# Designing a minibinder against a Lokiarchaeota GTP-binding protein

The target, a GTP-binding protein from Candidatus Lokiarchaeota archaeon: MEIKTPKIDLTFKMCIFGDSHVGKSTLINRYITAKFDHDLKSTLGAAILMKFIETETTRITLQIWDFGGENRFTSLLPSYAQGSSAAIFMCDISNHDSITNIDKWFLKFNEGLNNRDPKFPLIIVGGKLDLEEQRSFNKKDIETIFTVRKEFDYLECSSKTGENVNLLFKTIVDKVLIYRKIKPSIR

The starting minibinder, 65 residues long: MSEFEEIAKLAREFLEKHNIDAEELLEEVEKAVREGDKKEFHKTFSKLHEEMSMKYYEQKLREQQ

The predicted pose of the binder on its target:
């Protein structure tokens, strides 16, 4: 009774990328209460944030790599993709230009992966859902231009209202668990 | 490779600016740059960035106390 079964520790690395000003850092800050200052991200193009998720038998540490959208750091995306469990592409539903480079982003990310498994966990996120009246695209528009992968999950969220922010991260964590066939309990 | 040389220089400047010790990993990155080994650069730079980030975050938390 005084000694409990040790929990299993897992670490999932997730990269969030997409054009500048789509709200990546705001989304992450809405999900995570602690944040890095800006100097690391502005200097090397990415910040790392952490979130713990616990079950009865498992502790999951999410390493969230928040990749800045500045062009001068694009060459580093393969470095940040090393060892990643998932990819999140973020766009802004009110700004059509935010989806136009989606293939370019994923091709660059894939340069850092050991293989190109079509089942690798990824999700496309339409941010700024609170700006629905200014909507400039939907999932079908993304399906038209995104050629790197035929099938993908798509969710929309608002960092301003919080709508679907927790659902987004739950969804991608579940995809990683399924992909790795990891059970949250030993038996 | 000149762009990776610039990135390695920025990393060294960051370590010096914030008094963070990650010299072994930085030297591995700099070696990959000199040898033009793109795959090794990405592998070692990922490790360097993670190390820099962890130590930087720890330092900032201590400064808040």

The target's site combines helical residues, including Asp39, Leu40, Leu44, Leu76, Ser79 and Tyr80, with strand residues such as Ala46, Ile48, Gln63 and Trp65, and the loop residues Phe36, Asp37 and Gln82. The binder meets it with helices 1 and 3.

Nothing here was measured; every structure and every effect on binding is a model's prediction. Each variant makes one replacement in the incumbent, the best design so far.

## H18L

Does H18L weaken or strengthen the binder's grip on the target? Neither; the predicted grip is essentially unchanged, and the incumbent stays.

The binder's His18, in helix 1, hydrogen-bonds to target Asp39. Leucine cannot, and finds no lasting partner. The salt bridge from binder Lys17 to Asp39 also goes, which suggests that these polar links contribute little.

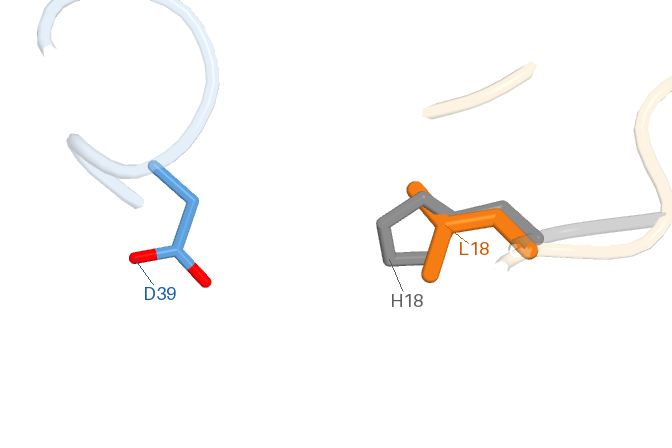
H18L beside target Asp39, with the old side chain gray, the new one orange and target residues blue. In every panel, a dashed line is a polar contact in that particular model; the text counts only contacts that most of the models share.

## H42R

Would you keep the H42R variant or drop it? Drop it; predicted binding suffers.

The binder's His42, in helix 3, rests against target Pro78, Ser79 and Gln82, hydrogen-bonding to both the side chain and backbone of Ser79. With arginine, the complex cannot be modelled reliably. Its long side chain may overshoot partners that lie so close.

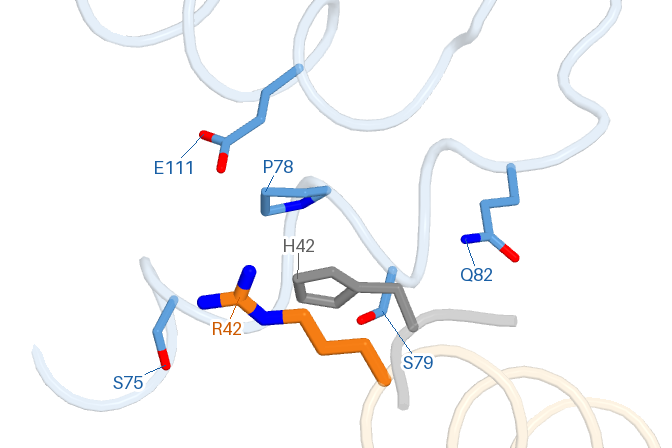
H42R with target Ser75, Pro78, Ser79, Gln82 and Glu111.

## F41H

If F41H were made, would binding suffer? Yes, it is predicted to, so Phe41 stays.

This helix 3 residue packs against target Leu76. Histidine leaves the binder's placement uncertain, plausibly because a smaller, polar ring is a poor partner for leucine's hydrocarbon side chain.

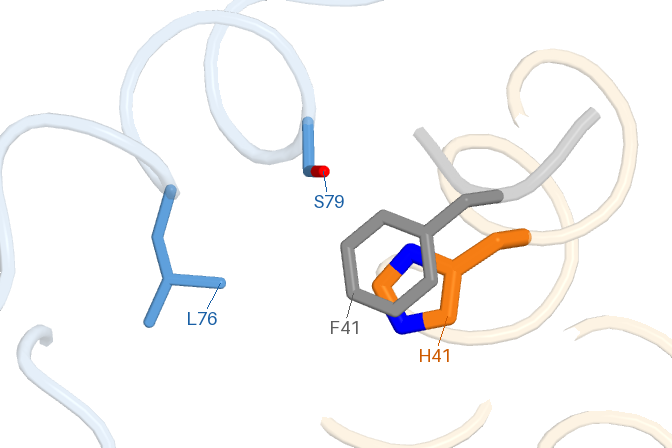
F41H with target Leu76 and Ser79.

## H42Q

Does the H42Q variant enhance binding? No, it reduces predicted binding and is set aside.

Glutamine can donate and accept hydrogen bonds, as the binder's His42 can, yet no trustworthy arrangement of the complex emerges. Polarity alone seems insufficient beside target Ser79; reach and shape probably matter too.

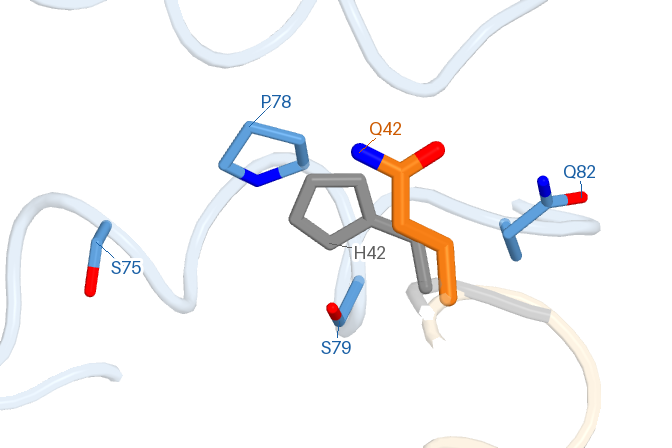
H42Q with target Ser75, Pro78, Ser79 and Gln82.

## L61I

Does L61I loosen or tighten the binder's hold? Neither, by prediction, and the incumbent stands.

Binder position 61 lies near the end of helix 3, where neither leucine nor isoleucine touches the target consistently. Binder His49 picks up target Ile48, to no evident benefit.

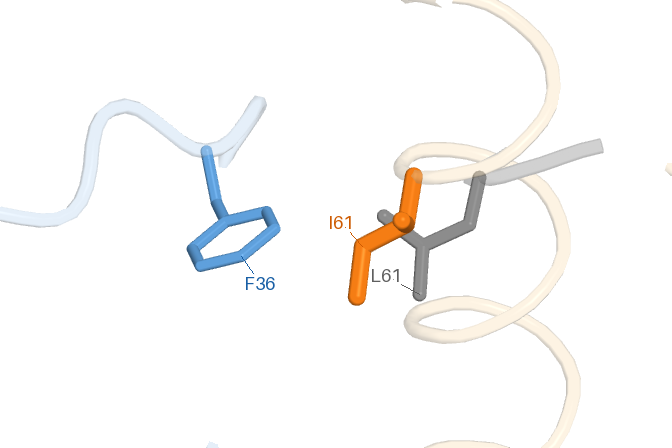
L61I with target Phe36.

## M52Q

Is the M52Q variant one to keep or to drop? Either would do; predicted binding doesn't shift, so Met52 remains.

The binder's Met52, in helix 3, leans on target Leu44, and glutamine, similar in length and uncharged, does likewise. Binder Phe14 gains contact with Leu44 as Phe45 loses it. Even the loss of binder His49's hydrogen bond to target Tyr80, and of binder Tyr57's contact with target Phe36, carries no apparent net cost.

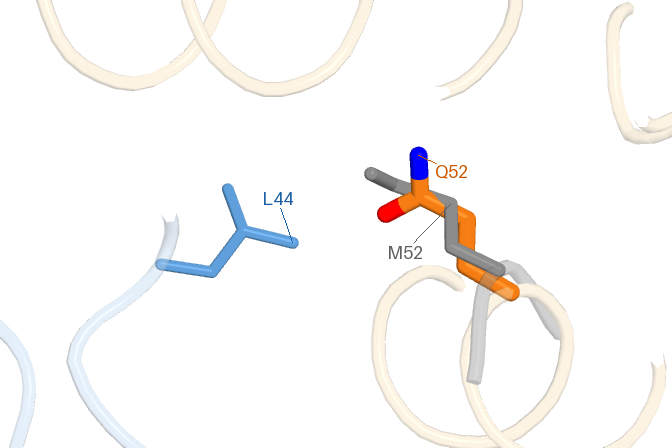
M52Q with target Leu44.

## M52K

Would binding suffer with M52K? Yes, the prediction is that it would, and the incumbent stays.

With lysine in place of the methionine that touches target Leu44, the binder has no dependable modelled position. Since neutral glutamine is tolerated, the likely trouble is a full charge beside this hydrophobic surface.

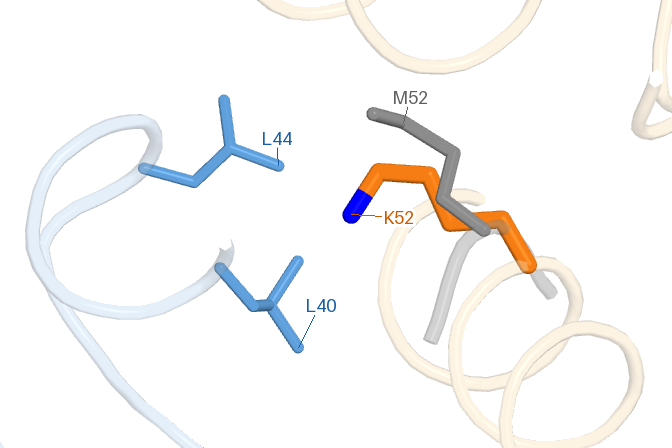
M52K with target Leu40 and Leu44.

## E50F

Does E50F enhance binding to the target? Yes, it enhances predicted binding, and this variant becomes the incumbent.

The binder's Glu50, in helix 3, hydrogen-bonds to target Gln63 and lies against Trp65. Phenylalanine gives up the bond but packs on both residues and extends to target Ile48 and Met50. A broad ring probably suits this largely nonpolar strand surface better than a carboxylate does. Elsewhere, binder Tyr57 reaches target Leu40, while binder Phe45 and His49 slip off target Leu44 and Leu40, respectively.

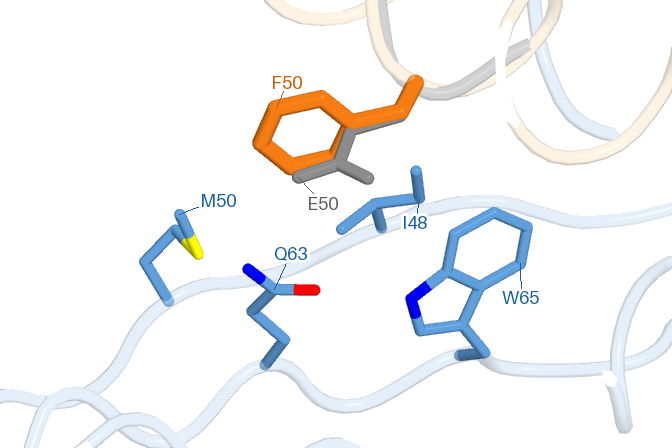
E50F with target Ile48, Met50, Gln63 and Trp65.

## F14L

Is the grip weaker or stronger with F14L? It is computed to be much the same, so Phe14 is retained.

From helix 1, the binder's Phe14 covers target Asp39, Leu40 and Thr43. Leucine keeps Leu40 and Thr43 and trades Asp39 for Leu44, while binder Leu10 gains contact with Thr43. Hydrophobic bulk apparently suffices here, with or without a ring.

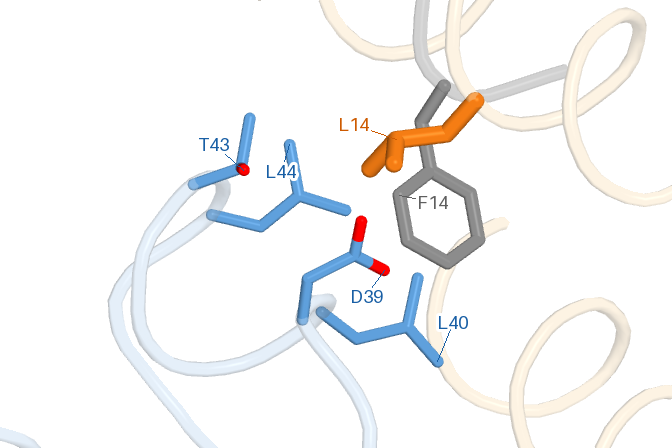
F14L with target Asp39, Leu40, Thr43 and Leu44.

## H42N

Would you keep H42N or drop it? Either way, expected binding doesn't shift, and the incumbent keeps His42.

Asparagine preserves histidine's packing against target Pro78 and Ser79, adds Gln82, and still hydrogen-bonds to Ser79, through a backbone link. Its amide nitrogen sits about as far from the main chain as histidine's nearer ring nitrogen. That short reach may separate it from arginine and glutamine, though those were tried before E50F.

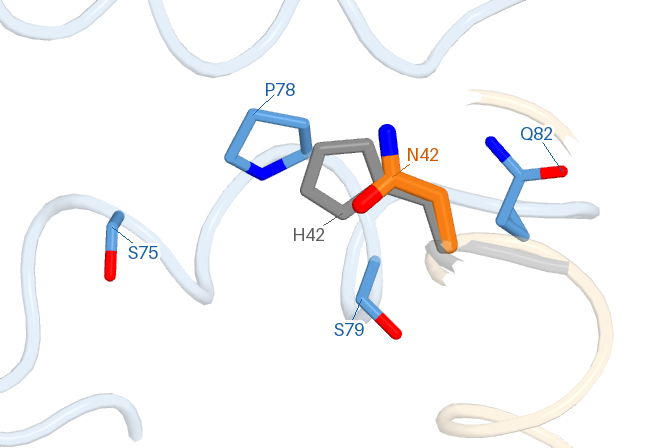
H42N with target Ser75, Pro78, Ser79 and Gln82.

## Y56F

If Y56F were made, would binding suffer? No, it is predicted to hold steady, and the incumbent is unchanged.

In the incumbent, Tyr56 of helix 3 lies against target Asp37 and Leu40. Without the hydroxyl, the ring touches target Asp39 instead. Binder Tyr57 loses its contact with target Leu40 and its hydrogen bond to the backbone of target Ile48, while binder Phe45 regains target Leu44. The hydroxyl appears dispensable.

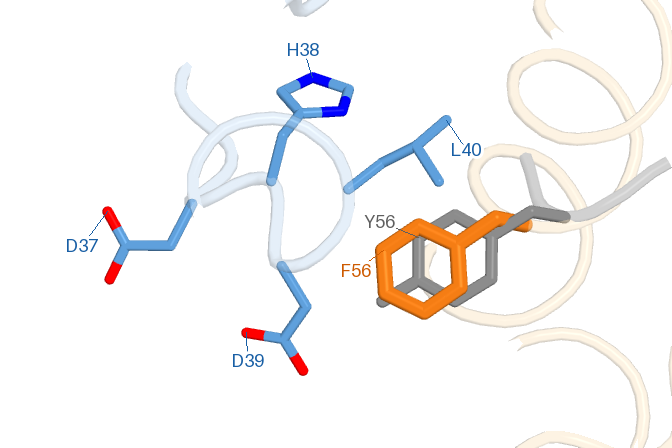
Y56F with target Asp37, His38, Asp39 and Leu40.

## K43D

Does the K43D variant improve binding? No, it lowers predicted binding and is discarded.

The binder's Lys43, in helix 3, only grazes target Gln82, and so does aspartate. A turn away, however, binder Ser46 loses its packing against Gln82 and its hydrogen bond to the backbone of target Ser79. The effect may be indirect: aspartate reverses the charge and favors helices less than lysine, which could unsettle this stretch.

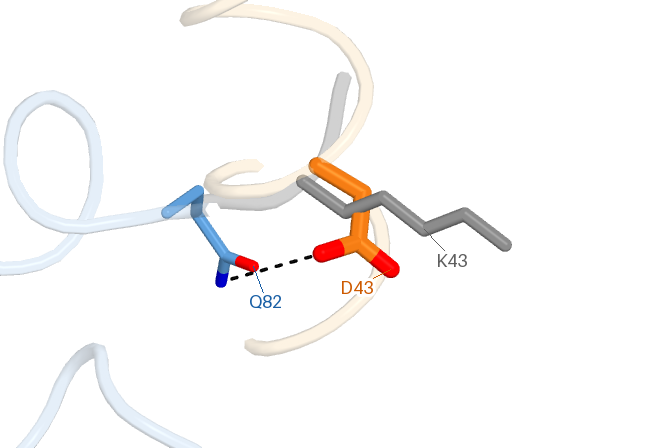
K43D with target Gln82.

## H18Q

Does H18Q weaken or strengthen the grip? Neither; the modelled grip is about the same, and His18 stays.

Although glutamine can form hydrogen bonds, it does not inherit histidine's link to target Asp39. Binder Phe14 and Lys17 also let go of that aspartate, while binder Phe45 gains target Leu44. As with H18L, holding Asp39 seems optional.

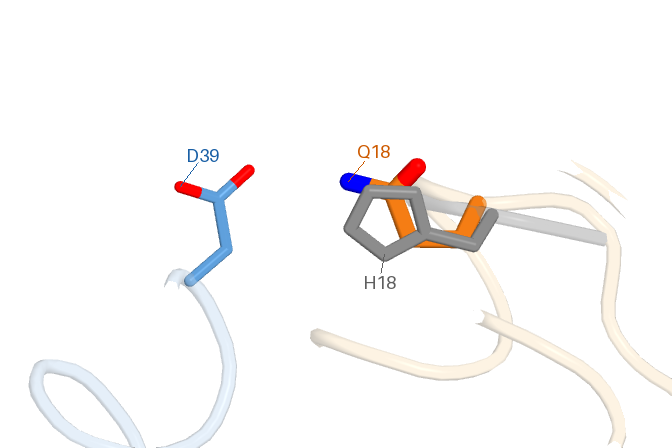
H18Q with target Asp39.

## I7V

Should the I7V variant be kept or dropped? It makes little difference to predicted binding, so Ile7 remains.

The binder's Ile7, in helix 1, touches target Leu76. Valine is a carbon smaller but still reaches it, and other contacts are undisturbed, suggesting some slack in the fit.

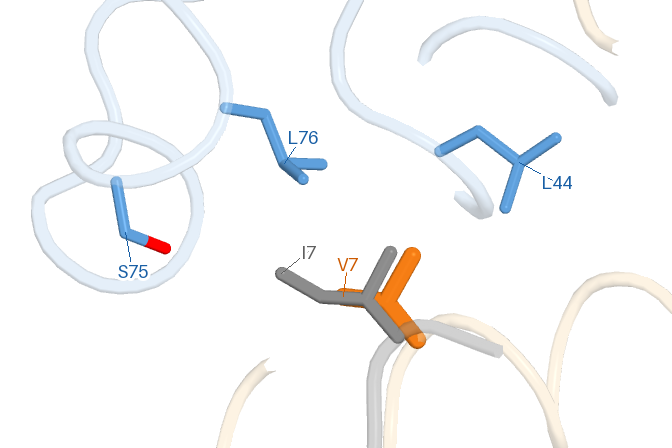
I7V with target Leu44, Ser75 and Leu76.

## F50I

Would F50I harm binding to the target? Yes, predicted binding falls sharply, and Phe50 stays.

The binder's Phe50 spans target Ile48, Met50, Gln63 and Trp65. With isoleucine, no convincing complex is obtained. Being hydrophobic is evidently not enough, since even glutamate supports a modelled interface. A short side chain that branches near the backbone may fail to reach Gln63 and Trp65, which both glutamate and phenylalanine contact.

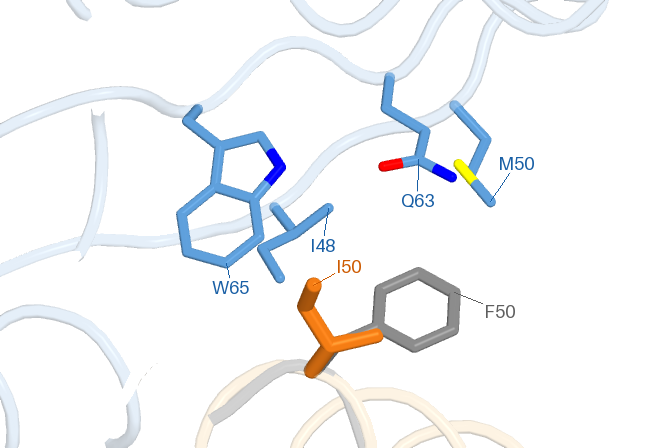
F50I, overlaid on the incumbent's pose, with target Ile48, Met50, Gln63 and Trp65.

## Y56K

Does the Y56K variant enhance binding? Yes, predicted binding improves, making it the new incumbent.

The binder's Tyr56 touches target Asp37 and Leu40; lysine keeps only Asp37. A positive charge may suit the neighborhood of target Asp37 and Asp39 better than either aromatic ring, although Lys56 shows no salt bridge and binder Lys17 loses its own to Asp39.

Repacking could also contribute. Binder Phe45 takes over target Leu44 from His49, binder Met52 takes over target Leu40 from Tyr57, and binder Met54 meets target Phe36.

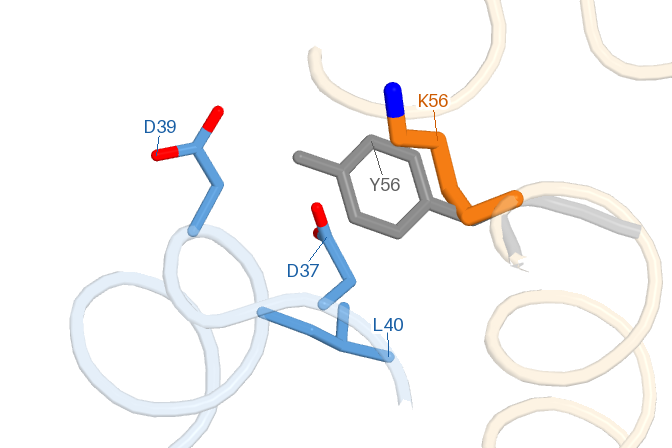
Y56K with target Asp37, Asp39 and Leu40.

## H49F

Does H49F loosen or tighten the grip? It tightens the predicted grip, and the replacement is carried forward.

The binder's His49, in helix 3, sits among target Leu40, Ala46, Ile48, Trp65 and Tyr80, hydrogen-bonding to Tyr80 and the backbone of Ala46. Phenylalanine forfeits those bonds but keeps all the packing and adds target Leu44, which binder Leu10 now touches too. In so hydrophobic a pocket, filling the space with a nonpolar ring probably outweighs the lost bonds.

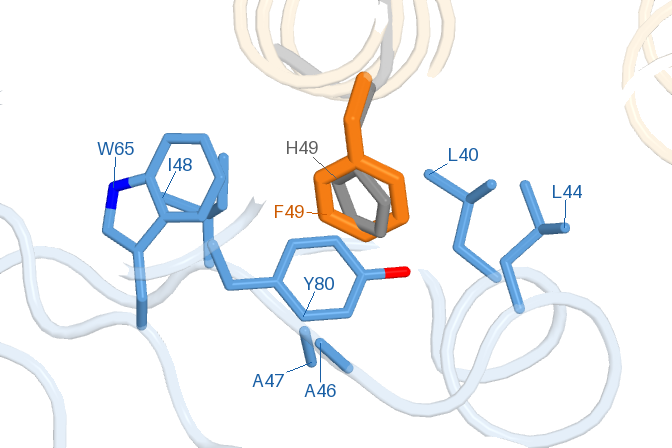
H49F with target Leu40, Leu44, Ala46, Ala47, Ile48, Trp65 and Tyr80.

## I7L

Would you keep I7L or drop it? Either way; computed binding barely moves, and the incumbent stands.

Leucine at binder position 7 meets target Leu76 just as isoleucine does. Taken with valine, this suggests that the spot accepts aliphatic side chains with little regard for branching.

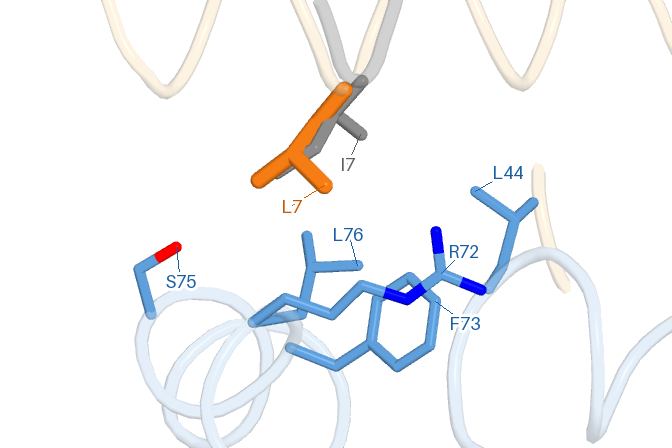
I7L with target Leu44, Arg72, Phe73, Ser75 and Leu76.

## The resulting design

The best design overall carries E50F, Y56K and H49F. It is predicted to bind far better than the starting design, with a confidently modelled interface.

Its sequence: MSEFEEIAKLAREFLEKHNIDAEELLEEVEKAVREGDKKEFHKTFSKLFFEMSMKKYEQKLREQQ

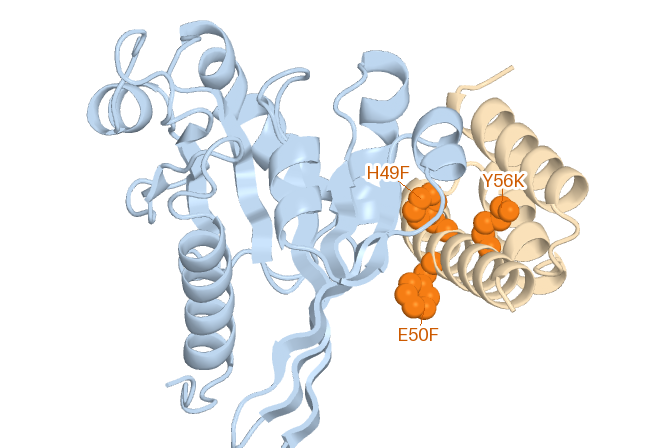
The whole final complex, with the target pale blue, the binder pale orange and side chains that differ from the start as orange spheres.

## What this target wants from a binder

The predictions favor a hydrophobic, aromatic face on the binder's helix 3. Phe49 fills the pocket running from target Leu40 and Leu44 to Trp65 and Tyr80, and Phe50 covers target Ile48, Gln63 and Trp65. Both outdo the hydrogen-bonding residues they replace. Binder Phe41 and Phe45 pack against target Leu76, though Phe45 is never varied.

Around that core, the predictions favor a compact polar residue, histidine or asparagine, at binder position 42 beside target Ser79. They prefer an uncharged side chain at 52, by target Leu44, and lysine at 56, by target Asp37. Helix 1 is more forgiving: position 7 accepts isoleucine, valine or leucine, position 14 accepts phenylalanine or leucine, and position 18 needs no hydrogen bond.

The binder replacements they disfavor are histidine at 41, arginine or glutamine at 42, aspartate at 43, lysine at 52 and, most strongly, isoleucine at 50.